Client: The target is a bacteriophage SP-beta YorD domain-containing protein from Aneurinibacillus, and the binder is an antibody Fv. Where do they meet?

Target sequence: MVIQVHRVDKDGFYMEPVLIEQNDVIEDENIVTIDPPEGLYKPRWLDGEWLEGLTSEEIEEIKKTVPQEPDPIEQLQAENAALMMQVAQLEAKNEQQAGDTAFLILKNVELEAQATQTAQEQASLLMELTMKGVL

Starting binder: VH: QVQLVQSGAEVKKPGSSVKVSCKASGGIYSYYSISWVRQAPGQGLEYLGWINIDYGTTKYNEKFKGRVTITADKSTSTAYMELSSLRSEDTAVYYCARPEYGGYPGGGLYYWGQGTMVTVSS VL: DVVMTQSPLSLPVTLGQPASISCRSSQSLVSTNGNNLLYWFQQRPGQSPRRLIYKASNRDSGVPDRFSGSGSGTDFTLKISRVEAEDVGVYYCMQARYFLYTFGQGTKLEIK

In silico complex, binder last:
């Protein structure tokens, strides 16, 4: 059975998830079996618990960092890229729908041909039975 | 407010490579991770791989076995995904995404880029 | 790999009526902290995915309260109490308990 554990560096900071077998002996002191809680900017494993590794001042500095007011040109370029992606995705959907429609049209033609053949076979059988006096 | 802005659409021939960029604007710190996810036309989402920006540690979907390379440049807050030996089935929209907080991916994928359409055709 | 199975794959709904989407995982998603590492995403036509629900039942900021998530272990449900026109799109579940993280097939929600 495989379980997920976590690797930390020598100072306890989160590095990566790791998959191990449940019956493995965990000898690596940089492996933590308890998941980090939500909301940590820089998770740090220390003294048997996950703590925030950034100071309150560092977090406030991150929150105070106002994105550079987007250069109007950069903002328009980002919006254009997003719109182009929407168009490409819609074009791909339209192409798939056209293919699906073409397939259904071909299937309908096949089914109509089968129905016509069945009707012809039924009419021939009815005529034969009538001529032989069964009906 | 964090935005992930990806590079523009690409048209590629089979056998070539593509490199998609993902730049974070806003939130200026290097203690996060980036995931890459793709979506073929009319299909669902497929996870490609992950990078811890601070350590450069990567994890990959073995389905792509050596064709995917994920890198990052901390100084520009930009991650890159390179897919080599392109095939027609690699035609898809490629997204970058990251958790709301730190480098721990178990918080899910909260911020998403706008996507990059990669078309592979001869 | 953890297989995520959604049902239904297509969900036509009348405006104002409830909708329910099921997600089942091939393995338990309960972490060592007791959290269910299951996430719900909405993808509107032509847009990137948007996270709605984290850790099975927690609504993200800005997500209307008509969306709710429930379930634990292997069985999870996303509910919309009263469907609105803006809810049209494809809904995905994703597990983050085991790398490689994996998505369900998606459920396309449409208005009848």
């Amino acid at each position: 059975m495989v379980i997920q554990v976590h690797r930390v560096d020598k100072d306890g900071f989160y590095m990566e998830p790791v998959l191990i077998e449940q019956n493995d002996v965990i000898e690596d002191e940089n492996i933590v079996t308890i998941d980090p809680p939500e909301g940590l900017y820089k998770p740090r494993w220390l003294d048997g618990e996950w703590l925030e590794g950034l100071t309150s001042e560092e977090i406030e500095e991150i929150k105070k960092t106002v994105p550079q007011e987007p250069d109007p040109i950069e903002q328009l370029q980002a919006e254009n890229a997003a719109l182009m992606m929407q168009v490409a995705q819609l074009e791909a959907k339209n192409e798939q729908q056209a293919g699906d429609t073409a397939f259904l049209i071909l299937k309908n033609v096949e089914l109509e041909a089968q129905a016509t053949q069945t009707a012809q076979e039924q009419a021939s059988l009815l005529m034969e039975l009538t001529m032989k006096g069964v009906l | 407010q964090v935005q992930l802005v990806q590079s523009g659409a690409e048209v590629k021939k089979p056998g070539s490579s593509v490199k998609v960029s993902c730049k974070a604007s806003g939130g200026i710190y290097s203690y996060y991770s980036i995931s890459w996810v793709r979506q073929a036309p009319g299909q669902g989402l497929e996870y490609l791989g992950w990078i811890n920006i601070d350590y450069g540690t990567t994890k990959y979907n073995e389905k792509f076995k050596g064709r995917v390379t994920i890198t990052a440049d901390k100084s520009t807050s930009t991650a890159y995904m390179e897919l080599s030996s392109l095939r027609s089935e690699d035609t898809a929209v490629y997204y970058c995404a990251r958790p709301e907080y730190g480098g721990y991916p178990g918080g899910g994928l909260y911020y998403w880029g706008q996507g990059t359409m990669v078309t592979v055709s001869s | 790999d953890v297989v995520m199975t959604q049902s239904p794959l297509s969900l036509p709904v009348t405006l104002g009526q409830p909708a329910s989407i099921s997600c089942r995982s091939s393995q338990s998603l309960v972490s060592t902290n007791g959290n269910n590492l299951l996430y719900w995403f909405q993808q509107r036509p032509g847009q990137s995915p948007r996270r709605l629900i984290y850790k099975a039942s927690n609504r993200d900021s800005g997500v209307p309260d008509r969306f709710s998530g429930s379930g634990s272990g292997t069985d999870f449900t996303l509910k919309i109490s009263r469907v609105e026109a803006e809810d049209v799109g494809v809904y995905y579940c994703m597990q983050a308990r085991y790398f490689l993280y994996t998505f369900g097939q998606g459920t396309k929600l449409e208005i009848k």

Consultant: Mainly on the strands and loops of the target's N-terminal region. All structures and binding effects here are computed estimates, untested by experiment. HC and LC mark the binder's heavy and light chains, and numbering is sequential along each chain.

Client: Would HC Y104R make the binder better?

Consultant: Probably not; it looks worse in the predictions. This CDR-H3 tyrosine rests against target H6, Y14 and P36. Arginine keeps Y14 and P36 and adds a hydrogen bond to the P36 backbone, but loses H6. The new bond apparently cannot replace the ring's fit. The starting design remains the incumbent, the best so far, on which the next mutant is built.

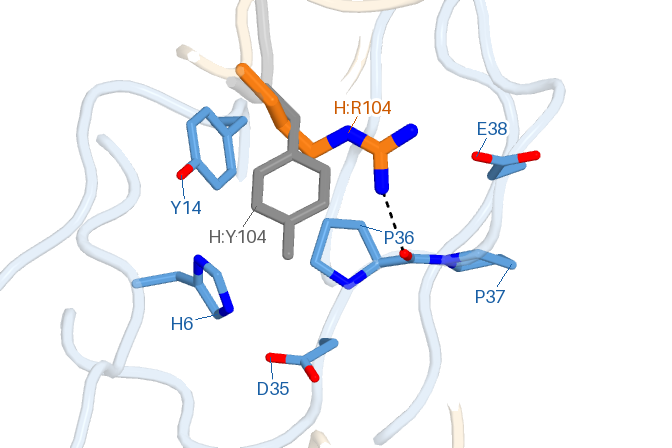
HC Y104R is shown near target H6, Y14 and P36, with the old side chain gray, the new one orange and target residues blue. Throughout, dashed lines are the polar contacts of just the one model drawn; the description keeps to bonds found in a majority of the models.

Client: Is the LC S31D+Y98L mutant a better binder than the incumbent?

Consultant: Yes, it is predicted to be better, and both swaps carry forward. In CDR-L3, the smaller leucine lies against target V2 and Q4, where tyrosine meets I3. In CDR-L1, aspartate gives up serine's hydrogen bond to target D35 and sits against that residue despite their like charges. HC K59 also gains packing on target P17. Leucine's fit may outweigh the repulsion, but neither swap is isolated.

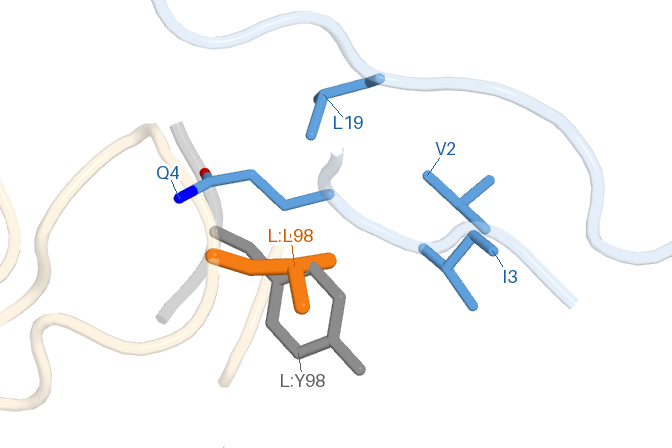
LC Y98L is shown with target V2, I3, Q4 and L19.

Client: After LC N33K, how well does the antibody bind?

Consultant: Less well, by prediction. The CDR-L1 asparagine hydrogen-bonds to the backbone of target D35. Lysine only grazes the stretch from I34 to P37, and LC T32 loses its packing against D35. A positive charge near an acid sounds attractive, but a short, well-placed amide seems to matter more.

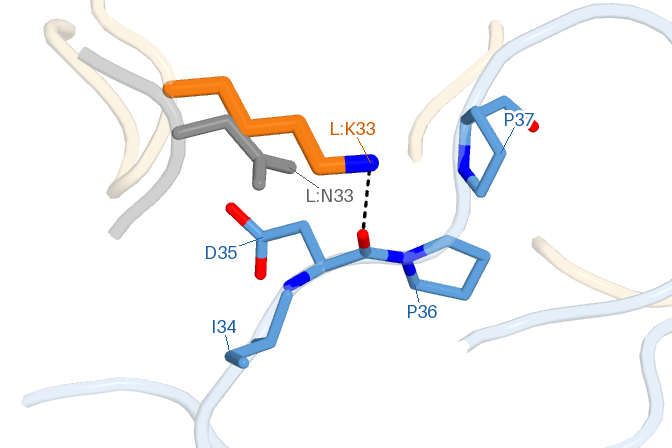
LC N33K is shown beside target I34 through P37.

Client: How would you classify the effect of HC Y101R + LC T32V on binding?

Consultant: As a predicted decrease. In CDR-H3, arginine keeps tyrosine's contacts with target G39 and Y41 and adds a hydrogen bond to the G39 backbone. In CDR-L1, threonine hydrogen-bonds to both the backbone and side chain of target D35, whereas valine just leans on I34. Losing the threonine hydroxyl is a plausible cause, though either swap could contribute.

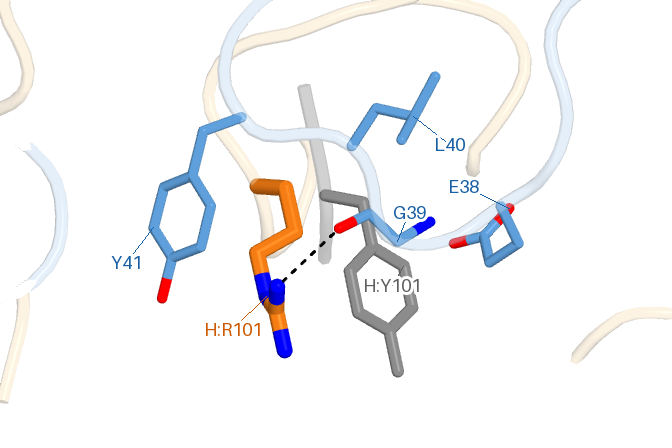
HC Y101R is shown with target E38, G39, L40 and Y41.

Client: Does the HC Y104K mutant enhance binding?

Consultant: No, it is expected to reduce it. Like arginine, lysine reaches target Y14 and P36 but misses H6. A flexible, charged chain seems a poor substitute for a broad aromatic ring here.

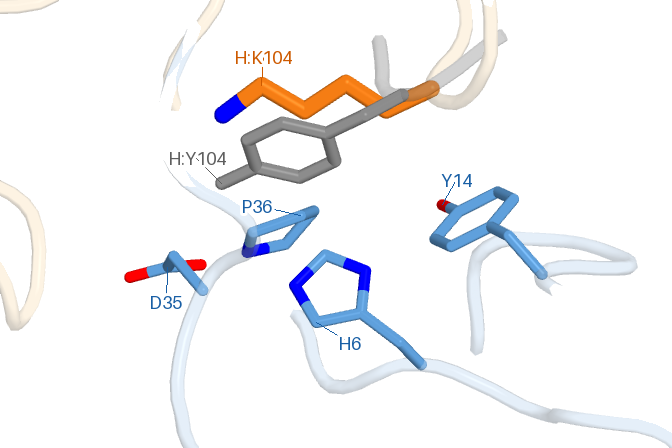
HC Y104K is shown among target H6, Y14, D35 and P36.

Client: Does HC Y32N improve binding?

Consultant: No, the computed effect is roughly neutral, so the incumbent stays. This CDR-H1 tyrosine only brushes target Y41 and I62, and asparagine makes no lasting contact. There appears to be little to lose.

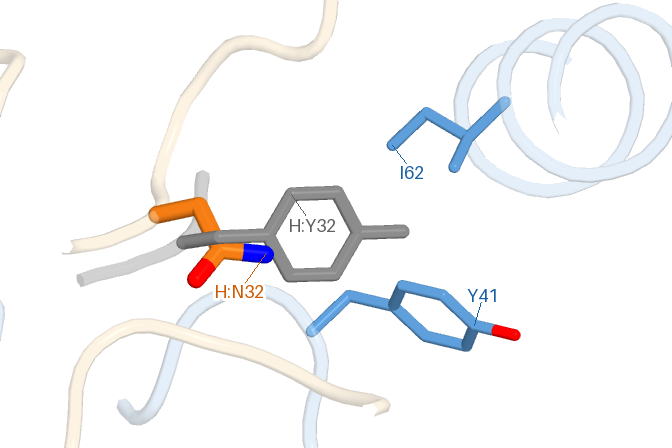
HC Y32N is shown with target Y41 and I62.

Client: Would LC D31Y make the binder better?

Consultant: Probably not; modeled binding looks worse. Tyrosine removes the like-charge pairing with target D35, still touches that residue, and hydrogen-bonds to the backbone of target Q4. However, LC T32 and LC N33 both lose hydrogen bonds to the D35 backbone. The bulky ring may gain its own contact by displacing its neighbors.

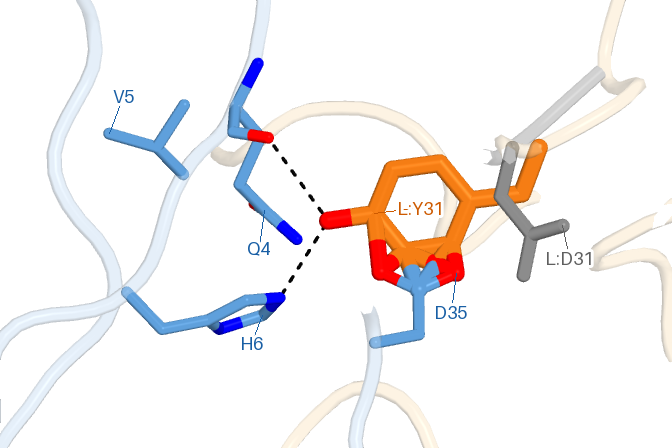
LC D31Y is shown near target Q4, H6 and D35.

Client: Is the LC F99I version a better binder than the incumbent?

Consultant: Yes, the predictions favor it, and it becomes the incumbent. This CDR-L3 position keeps its backbone hydrogen bond to target Q4, while isoleucine adds packing against P17 and L19. Its compact, branched shape seems to suit that hydrophobic patch better than a flat ring.

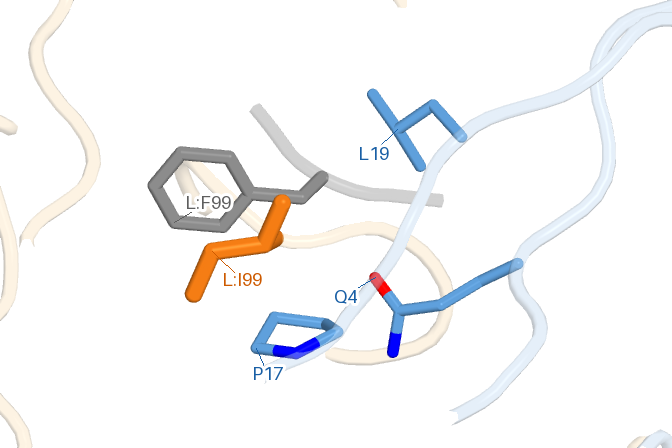
LC F99I is shown with target Q4, P17 and L19.

Client: How does binding fare after LC T32M?

Consultant: It is predicted to weaken. Threonine's hydrogen bonds with target D35 disappear, and methionine merely skims T33 and D35. LC R97 also loses its salt bridge to D35. This single swap supports the idea that the position needs a small polar side chain, as the mutant containing valine suggests.

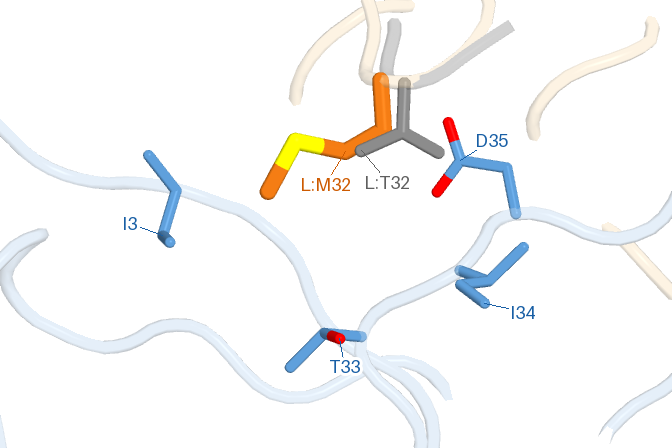
LC T32M is shown beside target T33, I34 and D35.

Client: Is binding increased, decreased or unchanged by HC P105V?

Consultant: Essentially unchanged in the predictions, so proline stays. In CDR-H3, it touches target Y14 and P17. Valine retains only P17, and LC L98 loses a contact with target L19. The contacts do not explain why those losses cost so little.

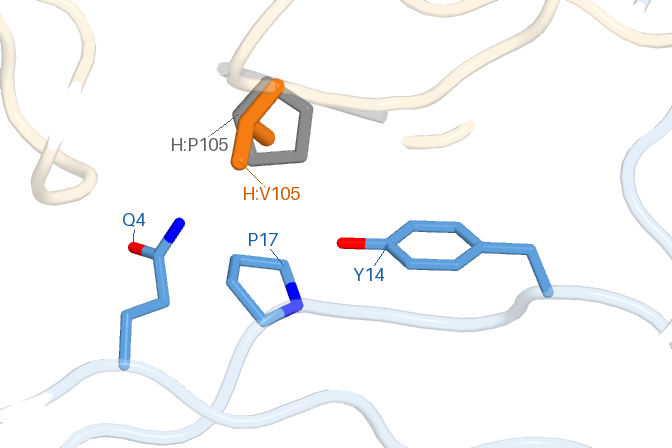
HC P105V is shown with target Q4, Y14 and P17.

Client: Does the HC G103P mutant enhance binding?

Consultant: Yes, it enhances predicted binding, and the swap joins the incumbent. This CDR-H3 glycine hardly reaches target Y14 and Y41, while proline's ring settles against Y14 and P43. HC Y29 also regains its starting contact with target I62. Proline probably fills unused space, and it may stiffen the loop in a suitable shape.

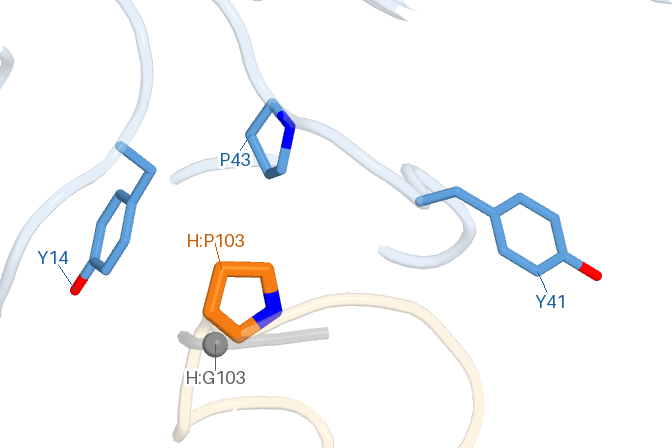
HC G103P is shown near target Y14, Y41 and P43.

Client: Does HC Y31V improve binding?

Consultant: No, it is predicted to be about neutral, and the incumbent keeps tyrosine. Either side chain at this CDR-H1 position rests on target K42, suggesting that the contact does not require a ring.

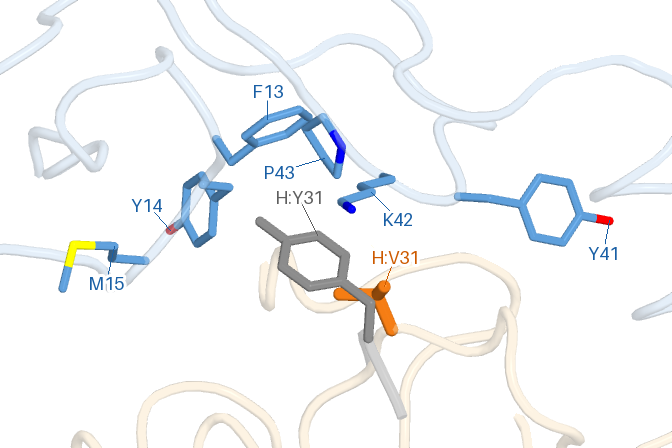
HC Y31V is shown with target Y41, K42 and P43.

Client: Would HC Y104L make a better binder?

Consultant: Probably not; computed binding is worse. Leucine holds on to target Y14 and P36 and picks up P43, but loses H6. The backbone hydrogen bond between HC G102 and target L40 goes too. Hydrophobicity alone seems insufficient: leucine, lysine and arginine all lack tyrosine's contact with H6.

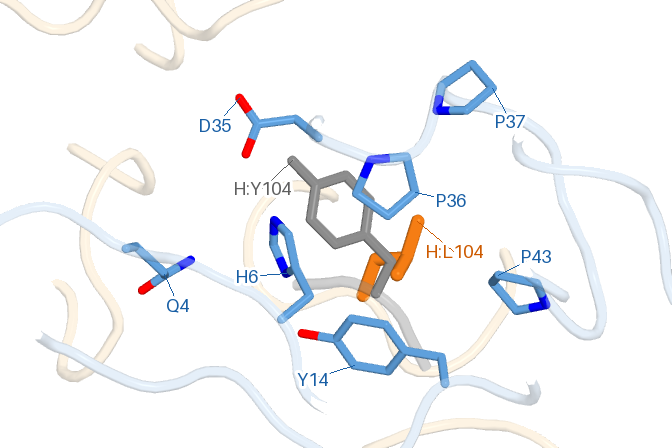
HC Y104L is shown among target H6, Y14, P36 and P43.

Client: Is LC N33D+I99F a better binder than the incumbent?

Consultant: No, it is predicted to be poorer. Aspartate loses asparagine's hydrogen bond to the target D35 backbone and makes only glancing contact with D35 and P37, plausibly because its charged side chain cannot donate that bond. Phenylalanine keeps the backbone bond to target Q4 and the contact with P17, but gives up L19. Both swaps may hurt, though their shares cannot be separated.

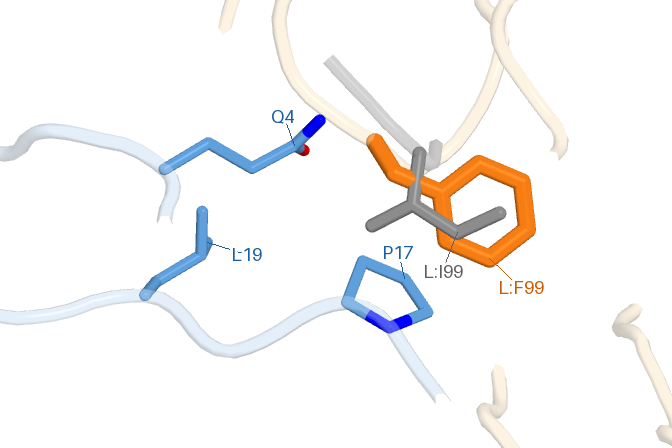
LC I99F is shown with target Q4, P17 and L19.

Client: Which design is best overall?

Consultant: The one carrying HC G103P and LC S31D+Y98L+F99I. It is predicted to bind far better than the start, and its interface is modeled with confidence.

Final binder: VH: QVQLVQSGAEVKKPGSSVKVSCKASGGIYSYYSISWVRQAPGQGLEYLGWINIDYGTTKYNEKFKGRVTITADKSTSTAYMELSSLRSEDTAVYYCARPEYGPYPGGGLYYWGQGTMVTVSS VL: DVVMTQSPLSLPVTLGQPASISCRSSQSLVDTNGNNLLYWFQQRPGQSPRRLIYKASNRDSGVPDRFSGSGSGTDFTLKISRVEAEDVGVYYCMQARLILYTFGQGTKLEIK

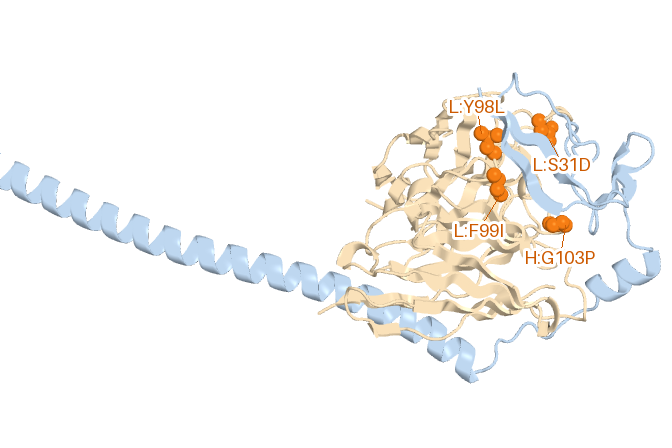
The whole final complex is shown with the target pale blue, the binder pale orange and the side chains that differ from the start as orange spheres.

Client: What does this target want from a binder?

Consultant: The predictions favor close packing around target Y14, with proline at HC 103 and tyrosine at HC 104, whose ring also reaches target H6. They favor branched, hydrophobic isoleucine at LC 99 against target P17 and L19, and short hydrogen-bonding side chains, LC T32 and N33, at target D35. LC D31 and L98 are supported as a pair. HC W50, N52, Y55, T57 and K59 cover target D9 and M15 through P17, and LC K55 forms a salt bridge with target E38, though no swap probes them.

HC 31, 32 and 105 appear to tolerate the swaps tried, without gain. The predictions argue against charged or aliphatic replacements at HC 104, a bulky ring at LC 31, and anything at LC 32 or 33 that sacrifices the hydrogen bonds to target D35.